The surface at issue is a mostly helical face of the target, where greasy side chains lie among acidic and basic ones. The target is ribonuclease VapC from Archaea, a family known as the toxin half of toxin-antitoxin pairs. The binder is a small protein of four helices. Nobody has measured binding here: the structures and the effects of every mutation are output from a structure prediction model.

Target sequence: MRCLDSTFLIDLLKGDDAAAAKMRELESLGETVSLPAPCLAEVLLGAHFKGGDLLRDTLDVVARLDVLEVDAAVAGEAGRLGAELLRRGQSLPTTDLLIAAATRLSGQVLVTRDTDFARIPGLAIEGY

Starting binder sequence: QRRRPLTPEEERNAEIARRKLEEAERAGAPESVLATYSWMASDGGSDDPKTFAGIAMAARMFSPQNVSPEERRRRLAYYRELAQ

Backbone model:
């Protein structure tokens, strides 16, 4: 199972060729996809801002998507990771920490073009 | 690129988003923030063939077994109410 981040889903919804090619690859492999809740918030901010038919179509799509929730376990792991990275001078925004924690605790691979996620130990990452 | 002209409101919103994107780029914001503002500034919509293809592809990949039918209906009702 693959976990999509905001960069991937937005690129896909914009018709980006690399995102489309990656999604076709995942489909051919029989992979299913999920989205961390913080990424859902970012995508819906953009969809609501644009409005109209794009908003309605985006809402219909994300309503079917498996969303990785931010519960207390995810929040606790994000806090632990954030403190560790801060001590190493490699701090990340809290939203990225929540995304990474949700993905890692679910045992999934994060599909993203954001290279900053490489700072997270034990996070499996795929580019596109 | 564009299928139709933007309305005046859409043009104003696109300009807001372009200014935010420029500010975020200068500030070194995360890639997800840059992607969001870039999307908000774009003139593409569901009638764009590439956007339509992306939406269709996403819809095929989503598994209904991972989200209960009750939860899906609740999300659809909630999201549709917010869109009004």
């Amino acid at each position: 199972m693959r976990c999509l981040d905001s960069t991937f889903l937005i690129d896909l919804l914009k018709g980006d060729d690399a995102a489309a090619a990656k999604m076709r690859e995942l489909e051919s492999l029989g992979e299913t996809v999920s989205l961390p809740a913080p990424c859902l918030a970012e995508v819906l901010l953009g969809a609501h801002f644009k409005g109209g038919d794009l908003l309605r179509d985006t809402l219909d799509v994300v309503a079917r998507l498996d969303v990785l929730e931010v519960d207390a376990a995810v929040a606790g792991e994000a806090g632990r990771l954030g403190a560790e990275l801060l001590r190493r001078g490699q701090s990340l925004p809290t939203t990225d920490l929540l995304i990474a924690a949700a993905t890692r605790l679910s045992g999934q691979v994060l599909v993203t073009r954001d290279t900053d996620f490489a700072r997270i130990p034990g996070l499996a990452i795929e580019g596109y | 690129q564009r299928r139709r002209p933007l309305t005046p409101e859409e043009e104003r919103n696109a300009e807001i988003a372009r200014r935010k994107l420029e500010e975020a780029e200068r500030a070194g914001a995360p890639e997800s923030v840059l992607a969001t503002y870039s999307w908000m500034a774009s003139d593409g919509g569901s009638d764009d063939p590439k956007t339509f293809a992306g939406i269709a592809m996403a819809a095929r990949m989503f598994s209904p077994q991972n989200v209960s039918p009750e939860e899906r209906r609740r999300r659809l009702a909630y999201y549709r109410e917010l869109a009004q």

The starting binder is the first "best design so far". Each design below changes the best one at that point, and a mutation is kept only if the design ranks better.

What happens when E31D+A35P changes two positions in the binder's second helix?

Prediction: This design ranks far worse, so the start remains the best design so far. Originally, E31 forms a salt bridge with the target's R113 and packs on its D114, while A35 packs on T7 and I10. With both mutations, the model finds no reliable placement for either residue. Proline fits poorly inside most helices, so A35P may be the disruptive change, but the pair is not separated.

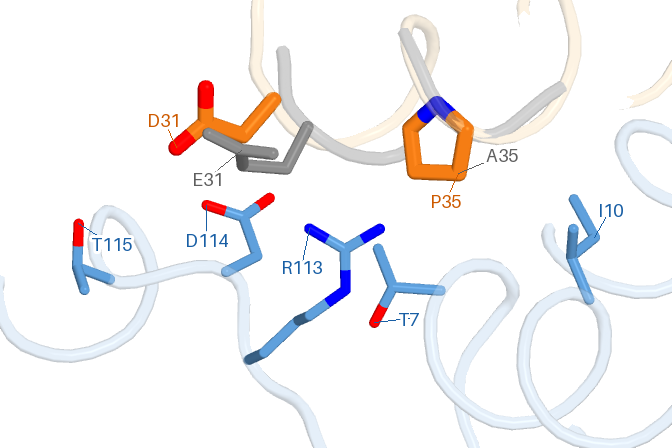
Close-up of E31D and A35P, with old side chains gray, new ones orange, and the target's T7, I10, R113, D114 and T115 blue. Throughout, dashed lines are the polar contacts of just the one model drawn; the discussion ignores those that don't recur across predictions.

Does a larger greasy side chain help in the first helix, with A17V?

Prediction: Computed binding is about unchanged, and the mutation is not kept. A17 only grazes the target's F49, whereas V17 packs against it. Elsewhere, the binder's M61 loses its packing on L26. The gain in greasy contact is probably too small to matter.

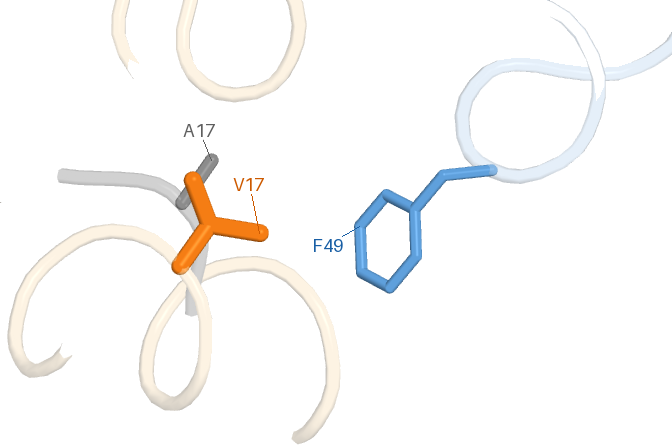
Close-up of A17V beside the target's F49.

How does T36S, a trim of one side chain in the second helix, affect the design?

Prediction: The design ranks about level with the best design so far, which stays in place. Both T36 and S36 sit lightly near the target's I10, E42, L45 and G46. Serine keeps the hydroxyl and loses only a methyl group, which likely explains the small effect.

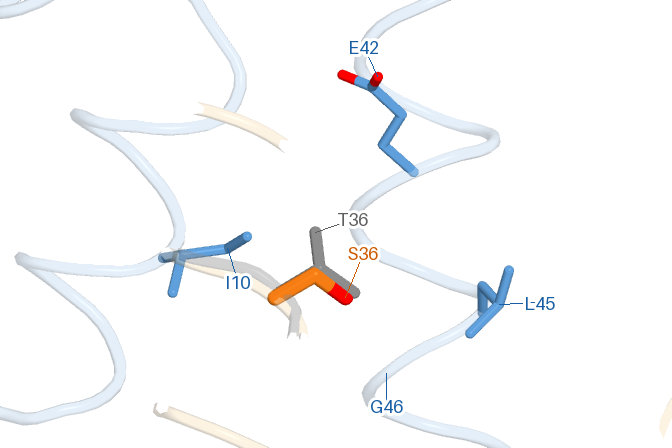
Close-up of T36S, with the target's I10, E42, L45 and G46.

What if A17R in the first helix is combined with F62L in the loop after the third?

Prediction: It ranks far worse, and neither mutation is carried forward. R17 now packs on the target's F49. F62 packs on V33, V61, R64 and L65; L62 keeps most of that but exchanges V61 for M23. M61 also loses L26. Losing an aromatic ring at 62 may hurt, but these contacts don't account for so large a drop, and the two mutations can't be told apart.

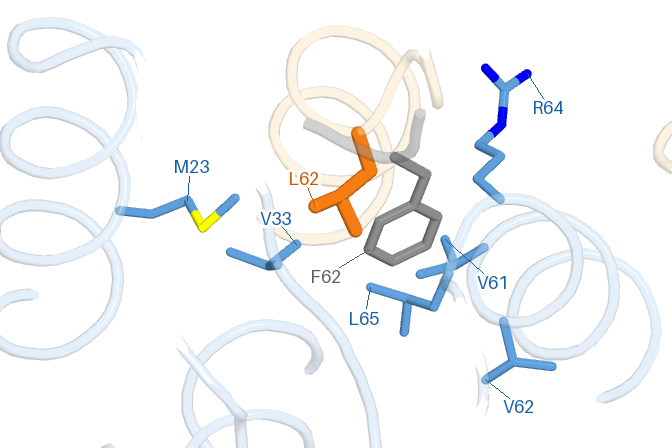
Close-up of F62L, with the target's M23, V33, V61, V62, R64 and L65.

Can a long, greasy side chain improve the third helix, as in G54M?

Prediction: Predicted affinity is about the same, so glycine stays. G54 barely reaches the target's L12, while M54 packs on L12, G15 and A20. Methionine suits these nonpolar neighbors, yet the added contact brings no computed benefit, and the contacts don't show why.

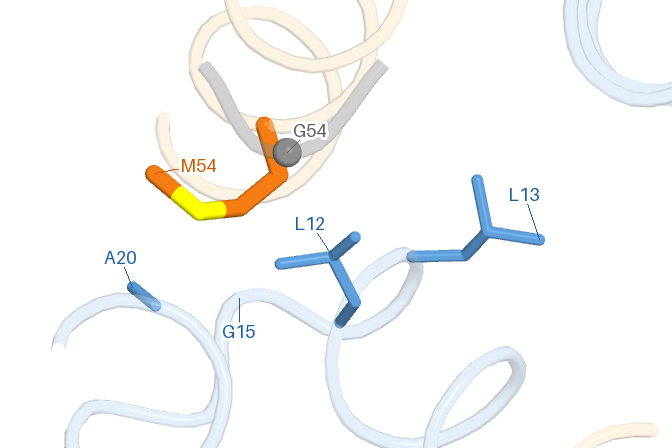
Close-up of G54M, with the target's L12, L13, G15 and A20.

Is a polar residue needed in the first helix, or will N13V do as well?

Prediction: It does about as well, though not better, so the best design so far is unchanged. Both N13 and V13 pack on the target's F49. The binder's F62 gains packing on L12 as M61 loses L26. Asparagine's polarity seems to contribute little beside an aromatic ring.

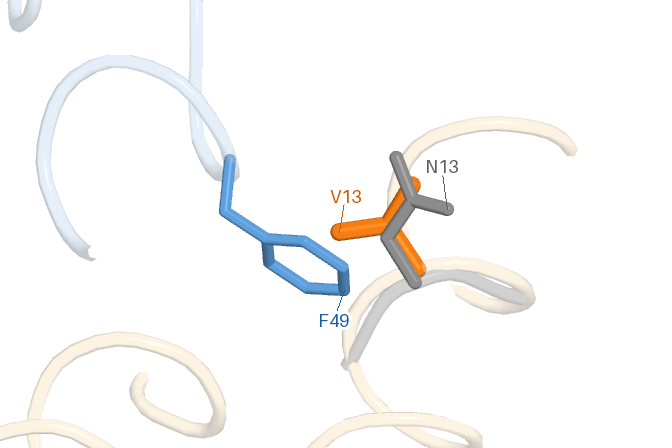
Close-up of N13V beside the target's F49.

What does M40Q do, putting a polar side chain of similar length in the second helix?

Prediction: The mutation is computed to be unfavorable and is dropped. M40 packs on the target's L45, G46 and F49; Q40 retains G46 and F49 but loses L45. A polar amide is probably a poorer partner than methionine for this greasy patch.

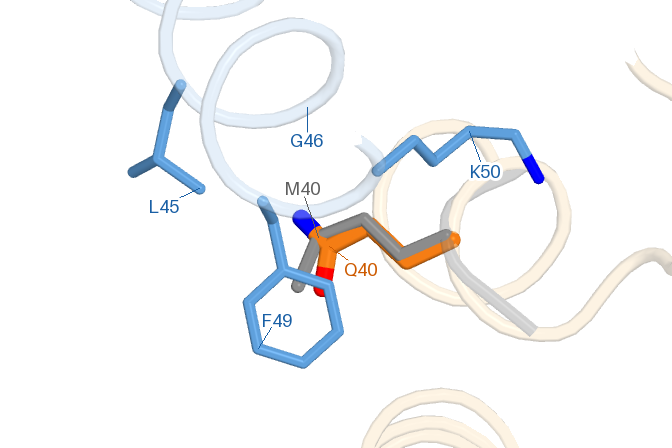
Close-up of M40Q, with the target's L45, G46, F49 and K50.

How does the binder respond to N13K+A17E+R75L, with two new charges in the first helix and one removed from the fourth?

Prediction: It ranks far worse, leaving the best design so far as it was. N13 had packed on the target's F49, which A17 only grazed. R75 had packed on A63 and V67, its side chain hydrogen bonding to the backbone of L65. None of the three new residues has a trustworthy placement. Leucine can't make R75's hydrogen bond, a possible part of the loss, but no single mutation can be blamed.

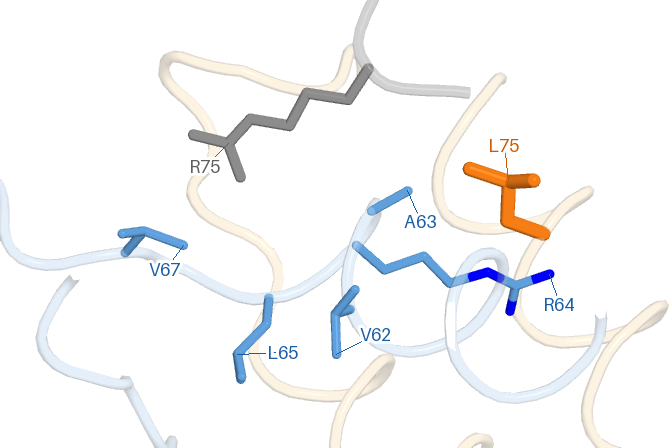
Close-up of R75L, laid onto the earlier design's pose, with the target's V62, A63, R64, L65 and V67.

Would W39Y in the second helix, joined by N66R in the loop before the fourth, make a better design?

Prediction: No, this pair ranks worse, and W39 and N66 remain. W39 packs on the target's I10, L13, K14, V43, G46, A47, K50 and L54, and its backbone hydrogen bonds to K50. Y39 gains a hydrogen bond to T58 but loses that backbone bond and its packing on V43, A47 and K50. At 66, both residues pack on D66. S46 gains packing on D57, while G44 loses its backbone hydrogen bond to K50. Tyrosine's smaller ring probably fills the site less well, though N66R is not tested alone.

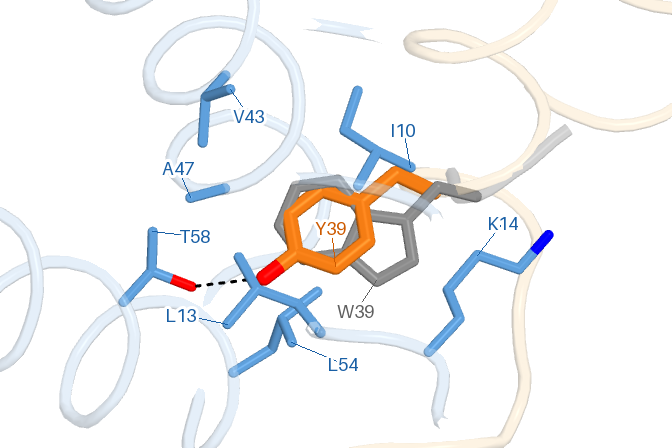
Close-up of W39Y, with the target's I10, L13, K14, V43, A47, L54 and T58.

What if the large ring moves one position along, in W39F+M40W, with I55V added in the third helix?

Prediction: Computed binding goes down, and all three mutations are set aside. F39 keeps I10, G46, A47 and L54 but loses L13, K14, V43, K50 and the backbone hydrogen bond. W40 covers the same L45, G46 and F49 as M40 did. V55 packs on D57, which I55 only brushed, and M61 loses L26. The smaller ring at 39 is a likely weakness, but the three effects are not isolated.

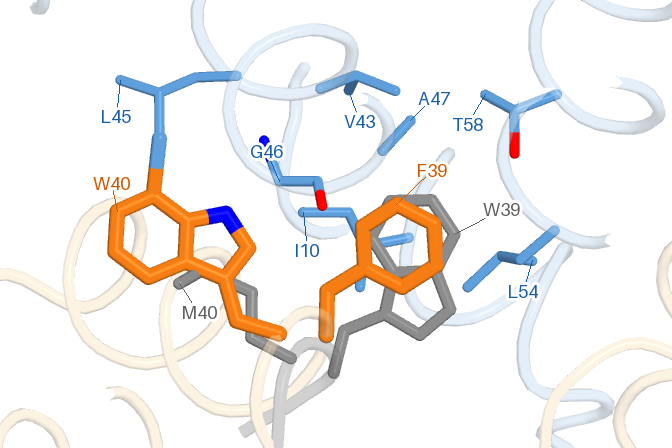
Close-up of W39F and M40W, with the target's I10, V43, L45, G46, A47, L54 and T58.

What follows from removing one charge in the second helix and another in the fourth, with E31A+R72Y?

Prediction: The design ranks better and becomes the best design so far. A31 gives up the salt bridge with the target's R113 but still packs on D114. R72 had packed on R64 despite their like charges; Y72 packs on both A63 and R64. Relief of that repulsion may help, though the gain belongs to the pair as tested.

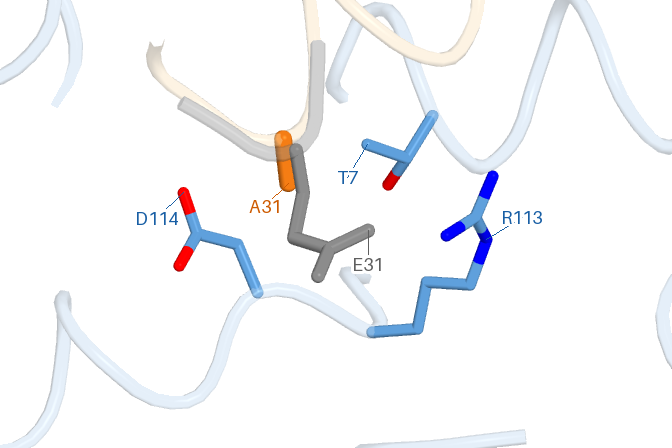
Close-up of E31A, with the target's T7, R113 and D114.

Starting from that design, what does A59K do in the third helix?

Prediction: It is computed to be favorable, and K59 joins the best design so far. A59 barely meets the target's V61 and R64. K59 forms salt bridges with D57 and D60 and packs on D60, V61 and R64, while its backbone hydrogen bonds to R64. A35 loses I10 and M61 loses L26. The positive charge facing two acids is the likeliest source of the gain.

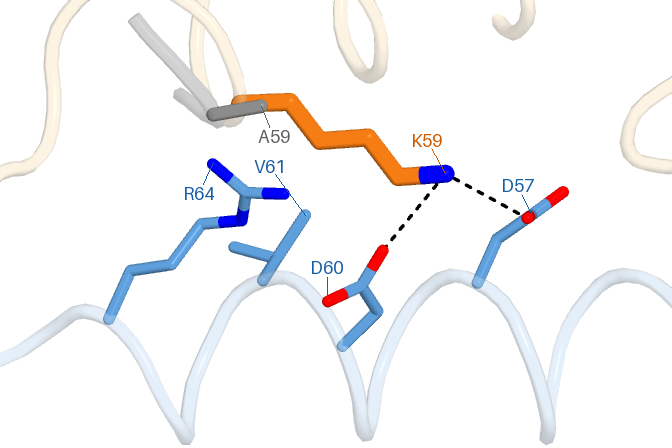
Close-up of A59K, with the target's D57, D60, V61 and R64.

Does A31P+T51S+K59R, spread over the second and third helices, change the ranking?

Prediction: Hardly at all, so the best design so far keeps A31, T51 and K59. P31 still packs on the target's D114, and S51 makes only light contacts, as T51 did. R59 preserves both salt bridges and the backbone hydrogen bond but loses packing on D60 and V61, with a like charge near R64. A35 regains I10, and the binder's K50 gains a salt bridge with D17; W39 loses K50 and A83 loses L55. Keeping a positive charge at 59 may explain why so little changes.

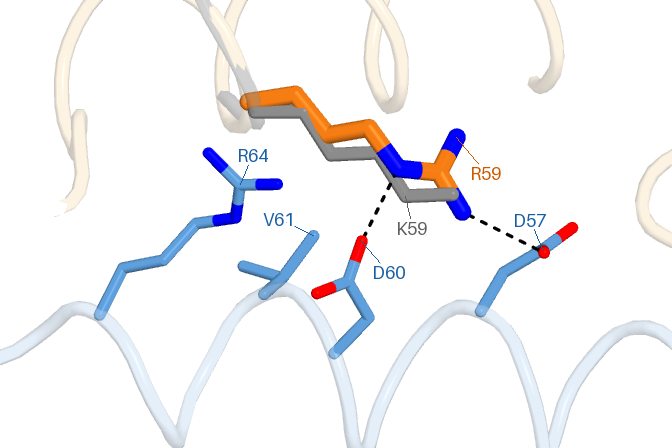
Close-up of K59R, with the target's D57, D60, V61 and R64.

Is there room for a bulkier residue in the third helix, as A58I supposes?

Prediction: The design ranks worse, so alanine stays. A58 packs on the target's V61, and I58 adds L12. However, the binder's K50 loses G15, and F62 loses L4 and L9. The larger side chain may crowd its neighbors, costing more than it adds.

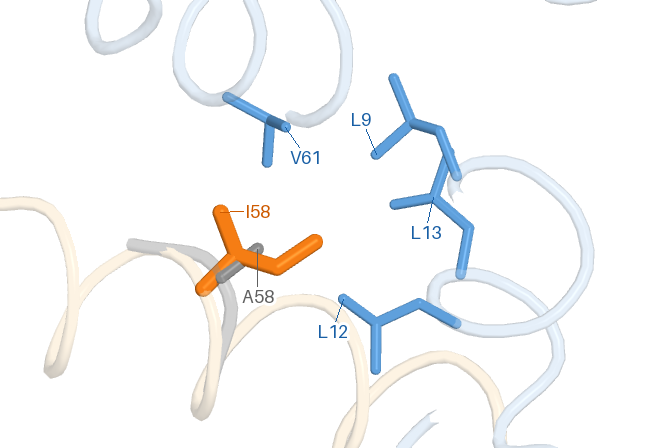
Close-up of A58I, with the target's L9, L12, L13 and V61.

How does T36V+F52R+R75K, one mutation in each of the last three helices, compare?

Prediction: Predicted affinity is higher, and all three mutations enter the best design so far. V36 packs on the target's I10 and E42, which T36 barely met. Neither F52 nor R52 has a steady target contact. K75 keeps R75's packing on A63 and its side-chain hydrogen bond to the backbone of L65. A83 loses L55. Valine's greasy contact with I10 may help, but the contributions are not separated.

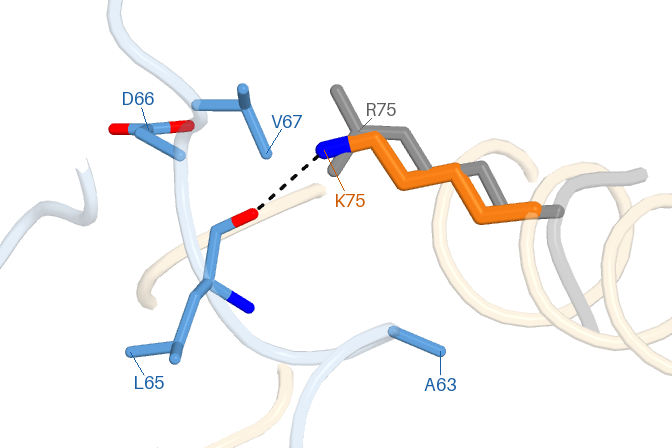
Close-up of R75K, with the target's A63, L65, D66 and V67.

What does A31P do by itself, at the start of the second helix?

Prediction: It leaves computed binding about level, and A31 is retained. Both residues pack on the target's D114, while the binder's N66 gains packing on V33. Proline is often tolerated in a helix's first turn, which may be why it does little harm here.

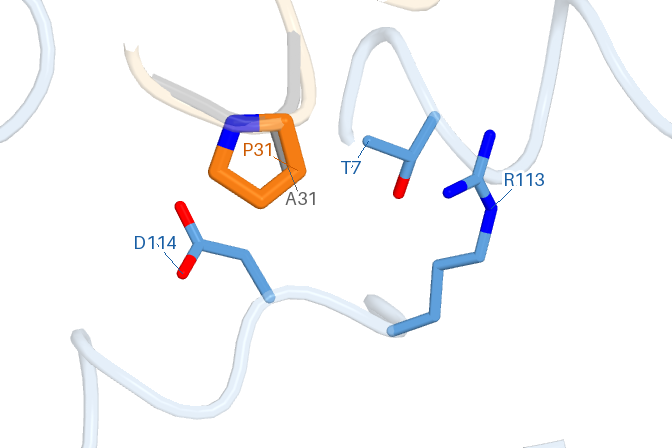
Close-up of A31P, with the target's T7, R113 and D114.

Can the aromatic ring at 62 carry a hydroxyl while the fourth helix loses a charge, in F62Y+K75I?

Prediction: This design ranks worse, and F62 and K75 stay. F62 packs on the target's L4, L9, L12, M23, V33, V61, R64 and L65; Y62 only skims R64 and L65. I75 still packs on A63 but loses the hydrogen bond to the backbone of L65. A58 gains L12, and M61 trades R24 and E27 for L4 and L12, while K59 loses V61. Tyrosine's polar hydroxyl probably suits the greasy pocket poorly, though K75I may share the blame.

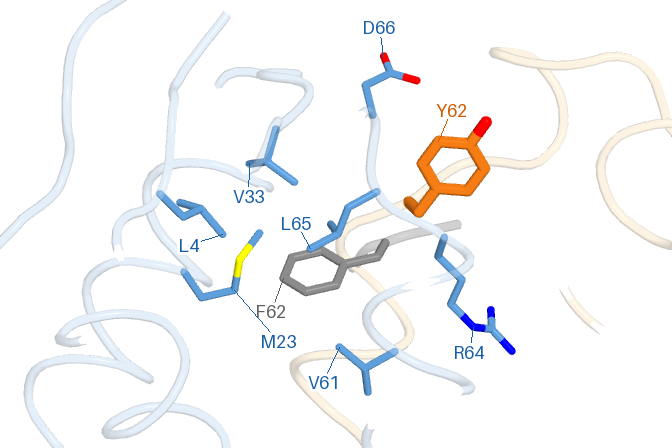
Close-up of F62Y, with the target's L4, M23, V33, V61, R64, L65 and D66.

What if the second helix presents a ring instead of a flexible chain, through M40F?

Prediction: The mutation is computed to be unfavorable, so M40 stays. F40 keeps L45, G46 and F49 and adds the target's K50. But W39 loses both its packing on K50 and its backbone hydrogen bond there, and S46 loses its side-chain hydrogen bond to the backbone of L54. The stiffer ring may disturb these neighbors.

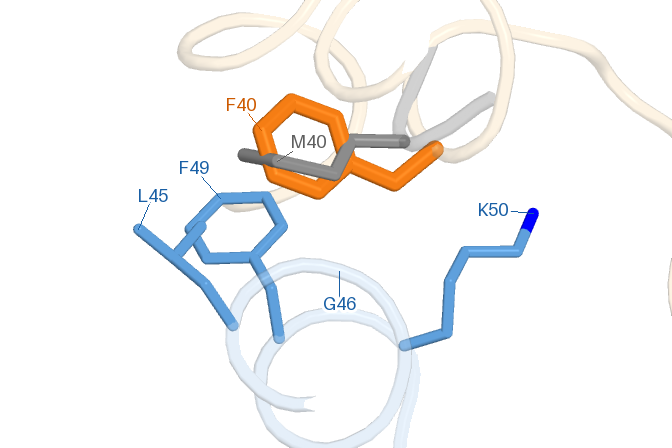
Close-up of M40F, with the target's L45, G46, F49 and K50.

The overall best is therefore the design with E31A+T36V+F52R+A59K+R72Y+R75K, which ranks far better than the start.

Final binder sequence: QRRRPLTPEEERNAEIARRKLEEAERAGAPASVLAVYSWMASDGGSDDPKTRAGIAMAKRMFSPQNVSPEEYRRKLAYYRELAQ

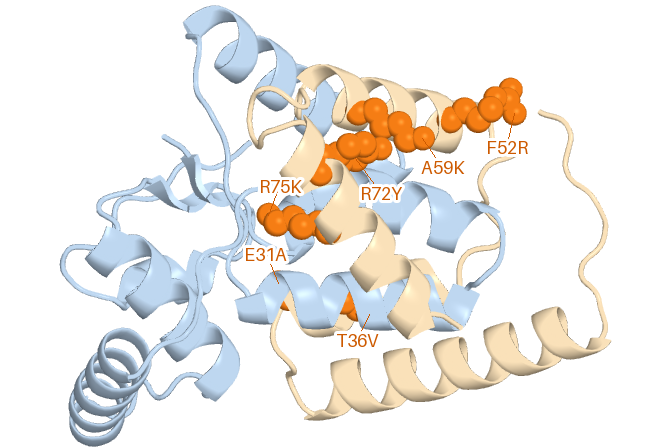
The whole final complex, target pale blue and binder pale orange, with side chains that differ from the start as orange spheres.

What does this target want from a binder? The predictions favor a broad aromatic at 39, where tryptophan covers the target's I10, L13, V43 and L54, and phenylalanine at 62, set among L4, L9, L12, V33 and V61. Substitutes at both positions rank worse, but always alongside other mutations. At 40 the case is cleaner: methionine suits L45, G46 and F49, and glutamine or phenylalanine alone ranks worse.

Position 59 wants a positive charge to meet D57 and D60; lysine helps by itself, and arginine appears to serve similarly. At 75, lysine or arginine can hydrogen bond to the backbone of L65, while greasy replacements appear only in designs that rank worse. Tyrosine at 72 and valine at 36 look promising near R64 and I10 respectively, though each arrives with other mutations.

Small is safer at 58, where isoleucine is unfavorable. Proline at 35 is best avoided, with some doubt, yet at 31 it is tolerated. Valine at 13 or 17 and methionine at 54 change little, a reminder that added contact alone need not raise predicted affinity.